The target was a DUF4783 domain-containing protein from Cytophagales.

Target sequence: MKNVISVFIIALSVLIQTSDAQSSDQVLEETRRSLKSGSSRELARYFNEAVELGFDGQKASYSKTQAEFVIRNFFQQHPPTNFDFVHRGTSKEGIRYCIGKYSSTEGAYRVVLLIKPVQGKYLIDTMDFMKE

Starting binder sequence: EEEEEEEEGEEEEGEGYIPKSKRRKFVSELIKETGLDSRNSSLKKIRKTFFKFAKKKGYKISDKQFDILLALFVFRNRQLAQANQ

Backbone model:
């Protein structure tokens, strides 16, 4: 009797530990950490296959791989000293539209972040760095 | 009939500020009447345009409300760009 109960609990625990659940709040927190640390590699894990990146009013679409290199260059030129979200919103379609404050040694940026649902995940669609 | 957008931690602004229910309309009218586009505009130009347009409509904008409107503005510009593809 006890062994049957223990096996059931272990099997249930394994099912609960699946790694395919990715909430938009989790992506926002990982994005916050990546921006604060200046880690382009960690940030790029959450890029959609095509992502719009903007810098000081100039915006372009990049592949995920291209966007990682572009954002790495930005982090190298403007190393972050801090990042926090100052506003979060959600559309009826589940898109998260958020504003953050990116602080660097050379000044601050307002960051506009759009995250959208894609095939059961939440991925970054848009990241726009607007010089303060 | 109801606004389906949600803003985290948001509180309704006081008298003279844009009501929550009218924020999407404010942004849509601003884009239509001014032609402002997030893809080729600096933050300073966007802020100046928002405050000028708000004054024209009889509204004030707080710093917190500016961030809310900025997010909606970028989102709306993205929707319009995708609709034109």
């Amino acid at each position: 009797m006890k062994n049957v109960i223990s096996v059931f609990i272990i099997a249930l625990s394994v099912l609960i530990q699946t790694s395919d659940a990715q909430s938009s709040d989790q992506v926002l927190e990982e994005t916050r950490r990546s921006l604060k640390s200046g880690s382009s590699r960690e940030l790029a894990r959450y890029f959609n296959e095509a992502v719009e990146l903007g810098f000081d009013g100039q915006k372009a679409s990049y592949s995920k791989t291209q966007a990682e290199f572009v954002i790495r260059n930005f982090f190298q030129q403007h190393p972050p000293t801090n990042f926090d979200f100052v506003h979060r919103g959600t559309s009826k379609e589940g898109i998260r539209y958020c504003i953050g404050k990116y602080s660097s040694t050379e000044g601050a940026y307002r960051v506009v972040l759009l995250i959208k649902p894609v095939q059961g995940k939440y991925l970054i669609d848009t990241m726009d760095f607007m010089k303060e | 009939e109801e606004e389906e957008e949600e803003e985290e931690g948001e509180e309704e602004e006081g008298e003279g500020y844009i009501p929550k229910s009218k924020r999407r309309k404010f942004v849509s009218e601003l884009i239509k009447e001014t032609g402002l586009d997030s893809r080729n505009s600096s933050l300073k130009k966007i802020r100046k345009t928002f405050f000028k347009f708000a004054k024209k409509k009889g509204y004030k904008i707080s710093d917190k409300q500016f961030d809310i409107l900025l997010a909606l503005f970028v989102f709306r510009n993205r929707q319009l760009a995708q609709a034109n593809q």

Nothing was measured in the lab: every structure and outcome below is a computed prediction.

## Mutant 1: E8K and L43V

Together, E8K and L43V made predicted affinity much lower. The binder's loop residue E8 had formed salt bridges with target R88 and R96, which a positively charged lysine could not replace, and nearby hydrogen bonds were lost too. In binder helix 2, the shorter V43 still rested against target R110 and M130 but no longer reached E132. Either edit could have been responsible, and neither was kept.

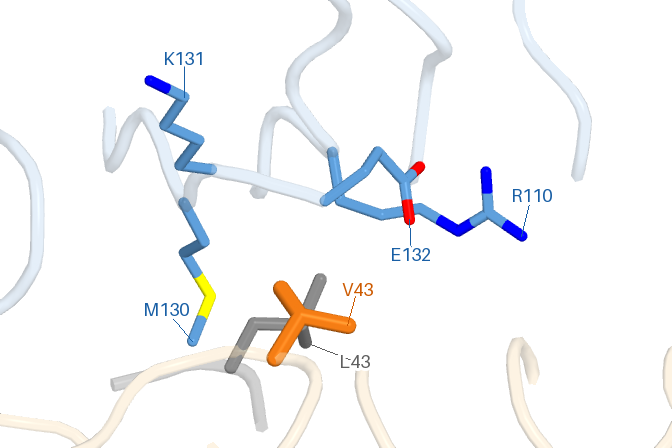
L43V near target R110, M130 and E132, with the old side chain in gray, the new one in orange and target residues in blue. Each close-up shows one of several predicted models, with close polar atoms joined by dashes; the discussion ignores those that don't recur across predictions.

## Mutant 2: A71G

A71G left predicted affinity about the same. In binder helix 3, the alanine methyl group had sat against target Y97 and I99, which glycine only grazed. That small contact appeared dispensable, and the parent sequence was retained.

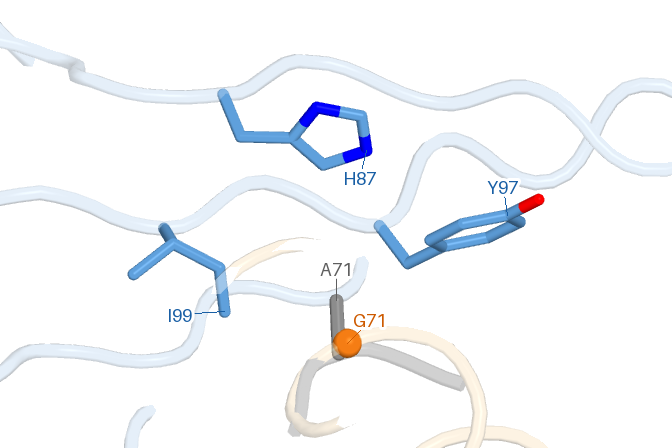
A71G beside target H87, Y97 and I99.

## Mutant 3: E4K and A71G

Pairing E4K with A71G also had little effect on predicted affinity. The binder's loop residue E4 had only brushed target T90, S91 and K92, and lysine found no stable partner. The neighboring binder residues 5 to 7 lost hydrogen bonds, which suggested that this loop contributed little. Neither edit was adopted.

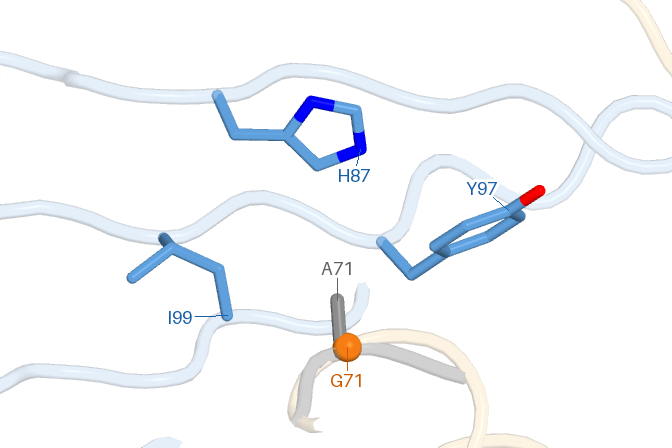
A71G with target H87, Y97 and I99.

## Mutant 4: D67V

Predicted affinity was much lower with D67V, which was discarded. In binder helix 3, D67 had lain against target I99 and R110 and formed a salt bridge with the arginine. Valine kept only the I99 contact. Since no other edit was present, the lost charge pair was the likeliest cause, and hydrophobic contact alone seemed a poor substitute.

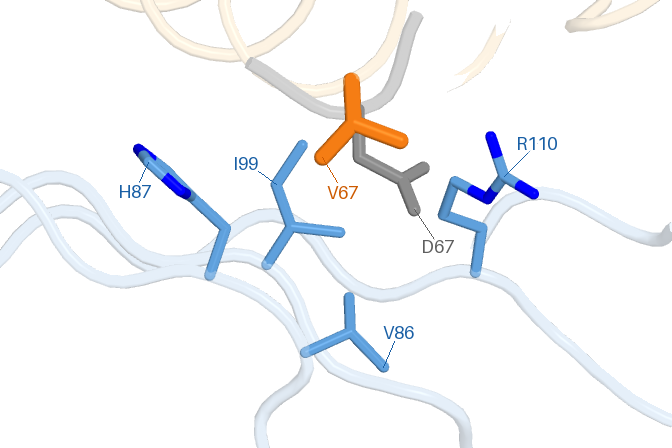
D67V among target V86, H87, I99 and R110.

## Mutant 5: S38T and F75Y

The combination of S38T and F75Y gave higher predicted affinity. In a binder loop, S38 had made only glancing contact with target K59 and D128, whereas threonine hydrogen-bonded to K59. The adjacent binder residues R39 and N40 gained hydrogen bonds to the backbone of target K59 and G57, respectively. In helix 3, F75 had lain against target S91, I95 and Y97, while tyrosine met I95 and L114.

A better-anchored loop was a plausible explanation, but the two edits were not tested separately. Both entered the parent sequence.

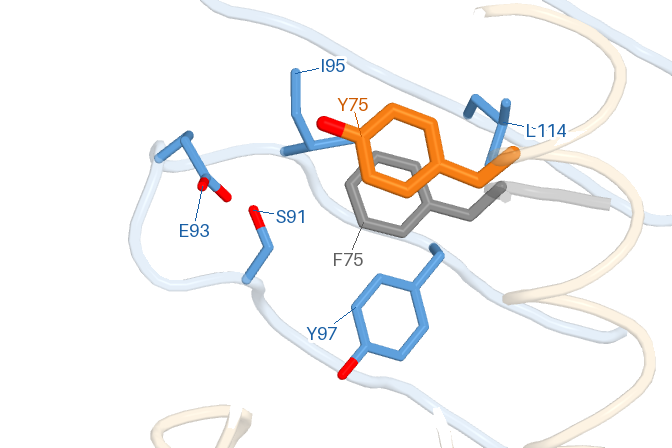
F75Y near target S91, I95, Y97 and L114.

## Mutant 6: V74F

With V74F, predicted affinity was higher than for the new parent sequence. Valine in binder helix 3 had contacted only target V112, while phenylalanine also reached D128 and M130. The broad, flat ring probably covered more of the target's strand surface, and methionine is a good partner for an aromatic group. The edit was carried forward alongside S38T and F75Y.

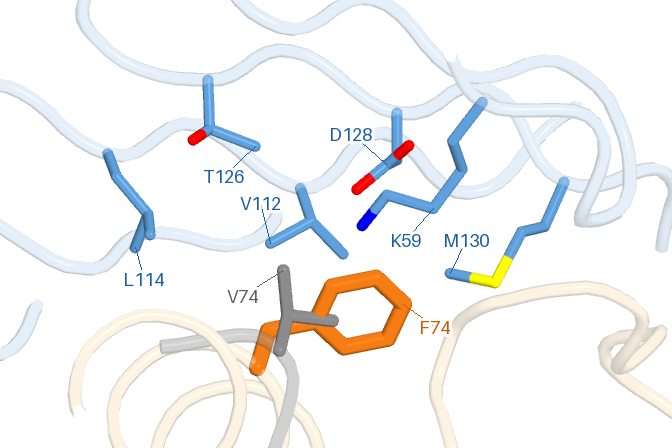
V74F with target V112, D128 and M130.

## Mutant 7: S41R and L43V

Introducing S41R with L43V led to lower predicted affinity. Like serine, arginine at binder loop position 41 merely skimmed the target. V43 kept target M130 but lost R110 and E132, and binder R39 lost its hydrogen bond to the backbone of target K59. Both mutants containing L43V had fared worse, which suggested that leucine's reach mattered, though each carried a second edit. The parent sequence stood.

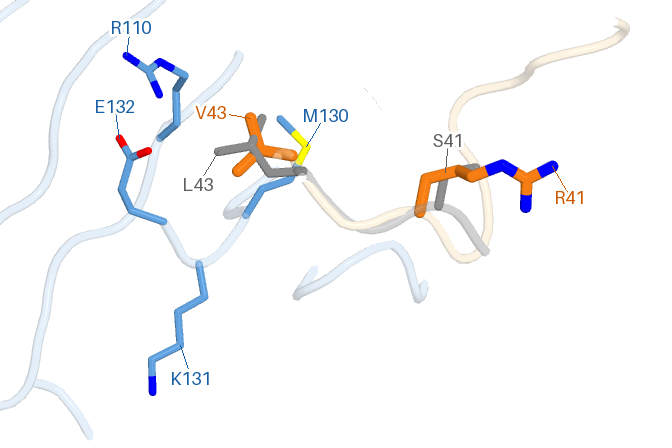
L43V, from the mutant also carrying S41R, near target R110, M130 and E132.

## Mutant 8: E7K and Q82E

E7K and Q82E produced no clear change in predicted affinity and were not kept. Binder loop position 7 went from a faint contact with target T90 to no lasting contact. In helix 3, E82 gained a salt bridge with target K116, which glutamine had scarcely touched. It also lay near the negatively charged target D125, so attraction and repulsion may have cancelled.

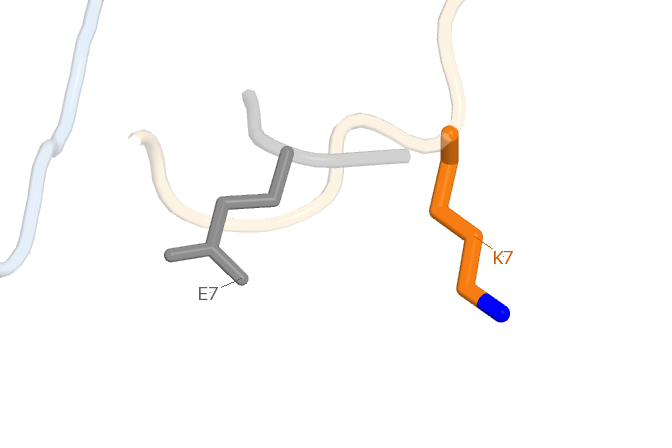
E7K, with the old binder laid onto the new pose and no target residue close enough to draw.

## Mutant 9: R78Y

Predicted affinity held roughly steady with R78Y. In binder helix 3, arginine had formed salt bridges with target E52 and D125 and rested on L114. Tyrosine gave up both charge pairs but lay against target I95, L114 and D125. The ring's contacts may have offset the loss, and the parent sequence kept its arginine.

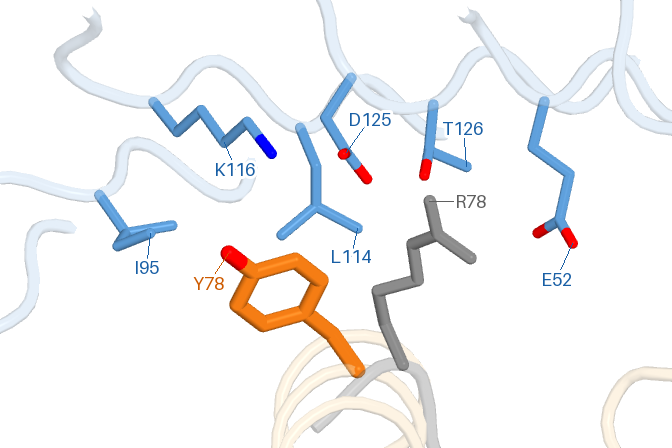
R78Y among target E52, I95, L114 and D125.

## Mutant 10: E2R and A71E

The mutant carrying E2R and A71E had about the same predicted affinity as the parent sequence. Binder position 2 had no stable target contact with either residue. E71 traded alanine's contact with target I99 for a hydrogen bond to H87 and a salt bridge with K92, while nearby binder residues 67, 68 and 70 each lost a contact. The new bonds brought no net benefit, and the edits were dropped.

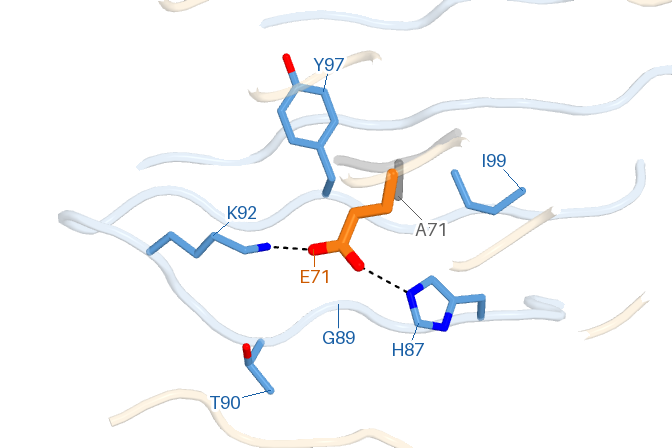
A71E near target H87, K92, Y97 and I99.

## Mutant 11: E6F

E6F made little difference to predicted affinity and was set aside. The binder's loop glutamate had grazed target H87 and R88, and F6 formed a backbone-to-backbone hydrogen bond with target T90. Such a bond does not involve the side chain, and the ring found no surface to settle on.

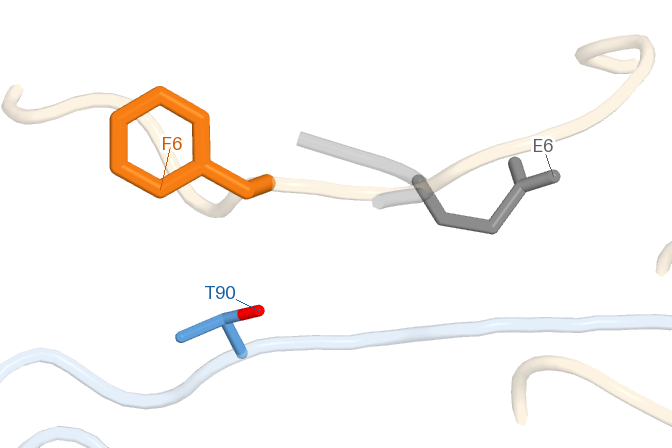
E6F beside target T90, with the old binder laid onto the new pose.

## Mutant 12: R24Y

After R24Y, predicted affinity was essentially unchanged. Neither residue at this position in binder helix 1 made lasting contact with the target, so the swap presumably had little to act on. The parent sequence stayed as it was.

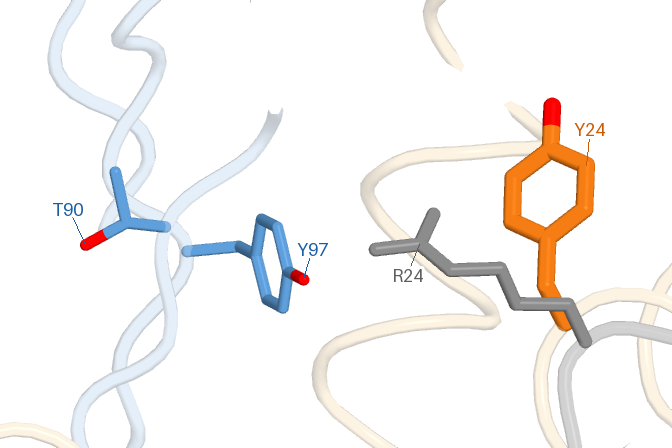
R24Y with target T90 and Y97.

## Mutant 13: E3P

E3P did not appreciably shift predicted affinity. The binder's loop glutamate had no regular partner, and proline only brushed target T90. Binder Y75 gained a hydrogen bond to target E93 without evident benefit, and the edit was not retained.

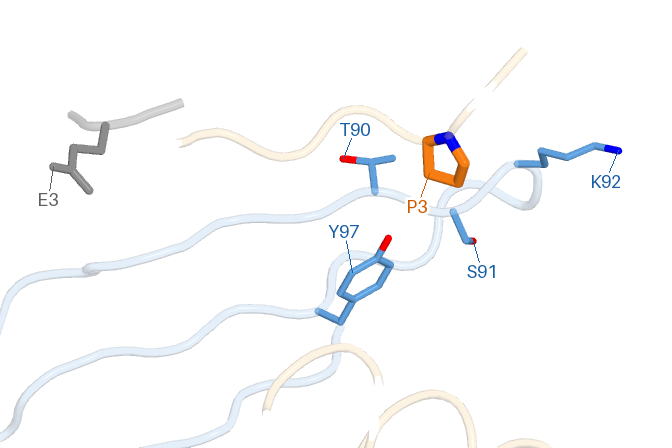
E3P near target T90, S91, K92 and Y97, with the old binder laid onto the new pose.

## Mutant 14: I68V

Predicted affinity remained similar with I68V. Both branched side chains in binder helix 3 rested against target H87, so isoleucine's extra carbon seemed unnecessary. The parent sequence was unchanged.

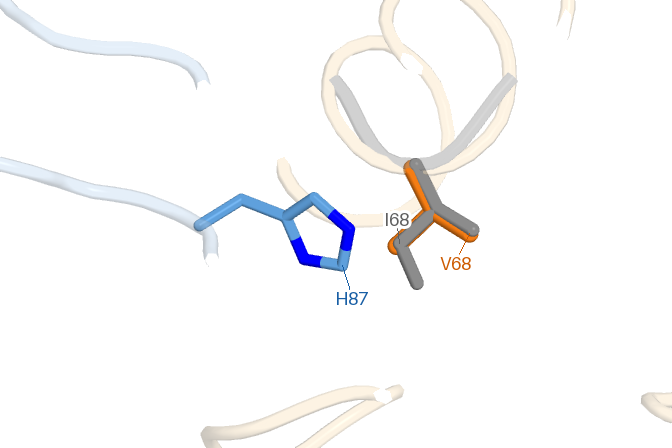
I68V beside target H87.

## Mutant 15: L72F

L72F likewise left predicted affinity near that of the parent sequence and was not adopted. Leucine in binder helix 3 had contacted target Y97, and phenylalanine did the same. Unlike the ring at binder position 74, this one reached no additional target residue, which may explain why its bulk added nothing.

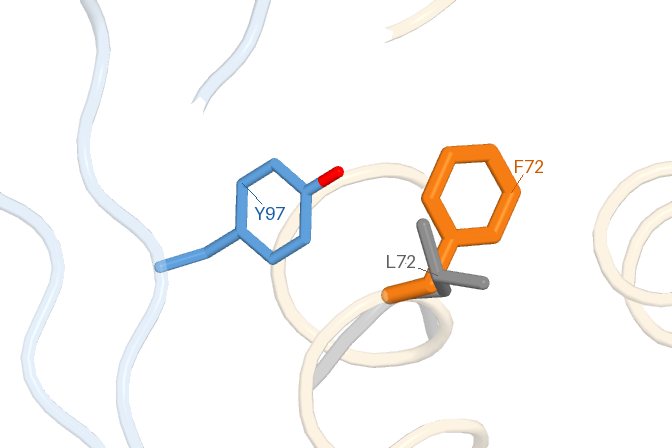
L72F beside target Y97.

## Mutant 16: F74L

F74L resulted in much lower predicted affinity. Leucine kept target V112 but lost D128 and M130, and binder R39 lost its contacts with target E52 and K59. Valine had also contacted V112 alone, so hydrophobicity by itself seemed insufficient here. The ring probably supplied the necessary reach and may have helped seat the loop carrying R39. F74 was retained.

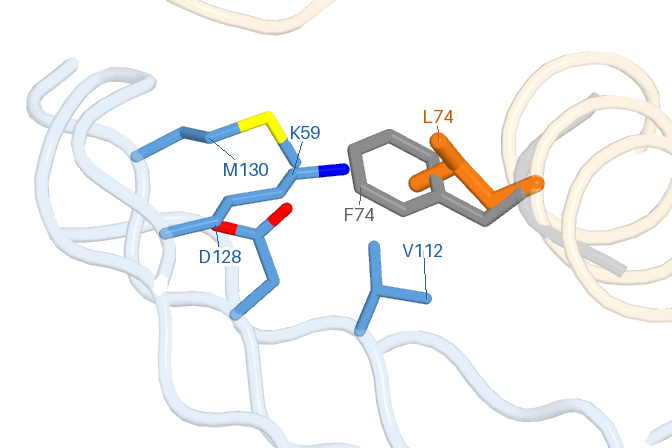
F74L with target K59, V112, D128 and M130.

## Mutant 17: E3D

With E3D, predicted affinity stayed about level. The binder's glutamate had lacked a stable contact, while aspartate lay near the similarly charged target E93. Any repulsion at this loose end of the binder was apparently minor. The edit was not kept.

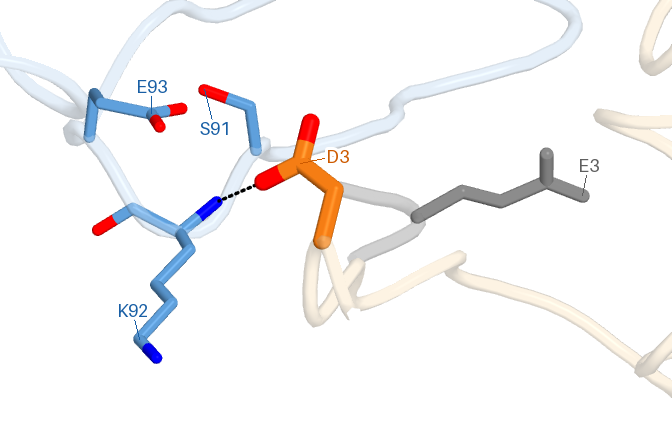
E3D near target S91, K92 and E93.

## Mutant 18: I46G

I46G gave lower predicted affinity and was rejected. Isoleucine in binder helix 2 had only lightly touched target M130, too little to explain the result directly. However, binder R39 lost its salt bridge with target E52, and binder L70 lost contact with M130. Glycine removes the side chain and tends to destabilize helices, so it may have weakened the support for these residues.

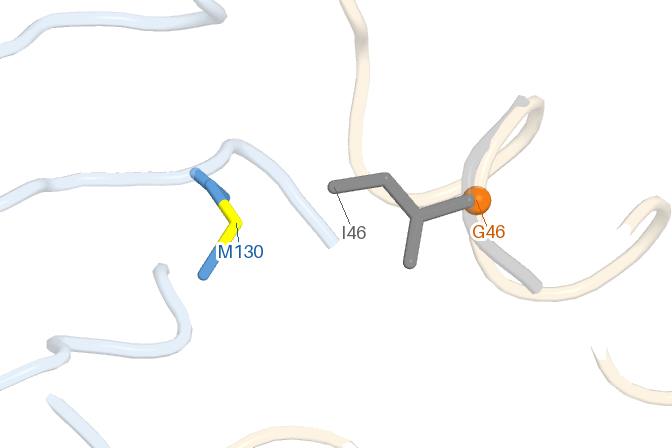
I46G beside target M130.

## The best design

The best design carried S38T, V74F and F75Y. Its predicted affinity was much higher than that of the starting binder, and its interface was modelled with confidence.

Final binder sequence: EEEEEEEEGEEEEGEGYIPKSKRRKFVSELIKETGLDTRNSSLKKIRKTFFKFAKKKGYKISDKQFDILLALFFYRNRQLAQANQ

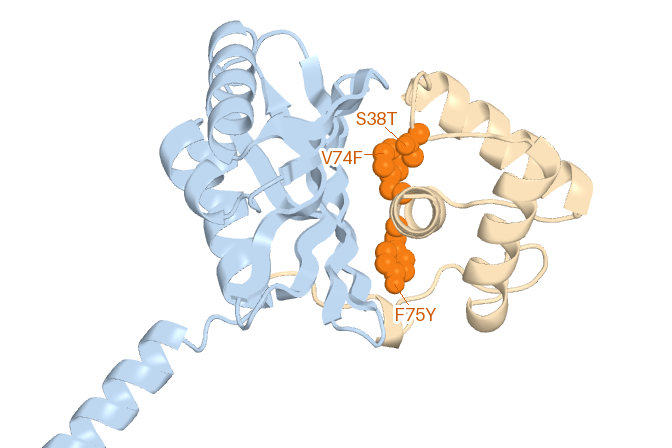
The whole final complex, with the target in pale blue, the binder in pale orange and side chains that differ from the start as orange spheres.

## What the target wants from a binder

The predictions favored a helix laid across the target's strands, with the clearest preferences at two binder positions. Position 74 did best with an aromatic ring spanning target V112, D128 and M130, and position 67 with an acidic side chain paired with target R110. Valine or leucine at 74 and valine at 67 were the choices to avoid.

The favored design also fastened binder T38, R39 and N40 to target G57, Q58 and K59 through hydrogen bonds, with R39 forming a salt bridge to target E52. Binder Y75 covered target S91, I95 and Y97 in the final model, though its contribution was never separated from that of T38. In helix 2, the predictions favored isoleucine over glycine at 46 and, less certainly, leucine over valine at 43.

Binder positions 68, 71, 72 and 78 contacted the target but tolerated the replacements tried. Edits at 24, at 82 and among the first seven residues brought no predicted gain, while a charge reversal at 8 remained suspect. Overall, the predictions favored preserving the salt bridge to target R110 and the packing around target M130 over adding charge pairs at the margins.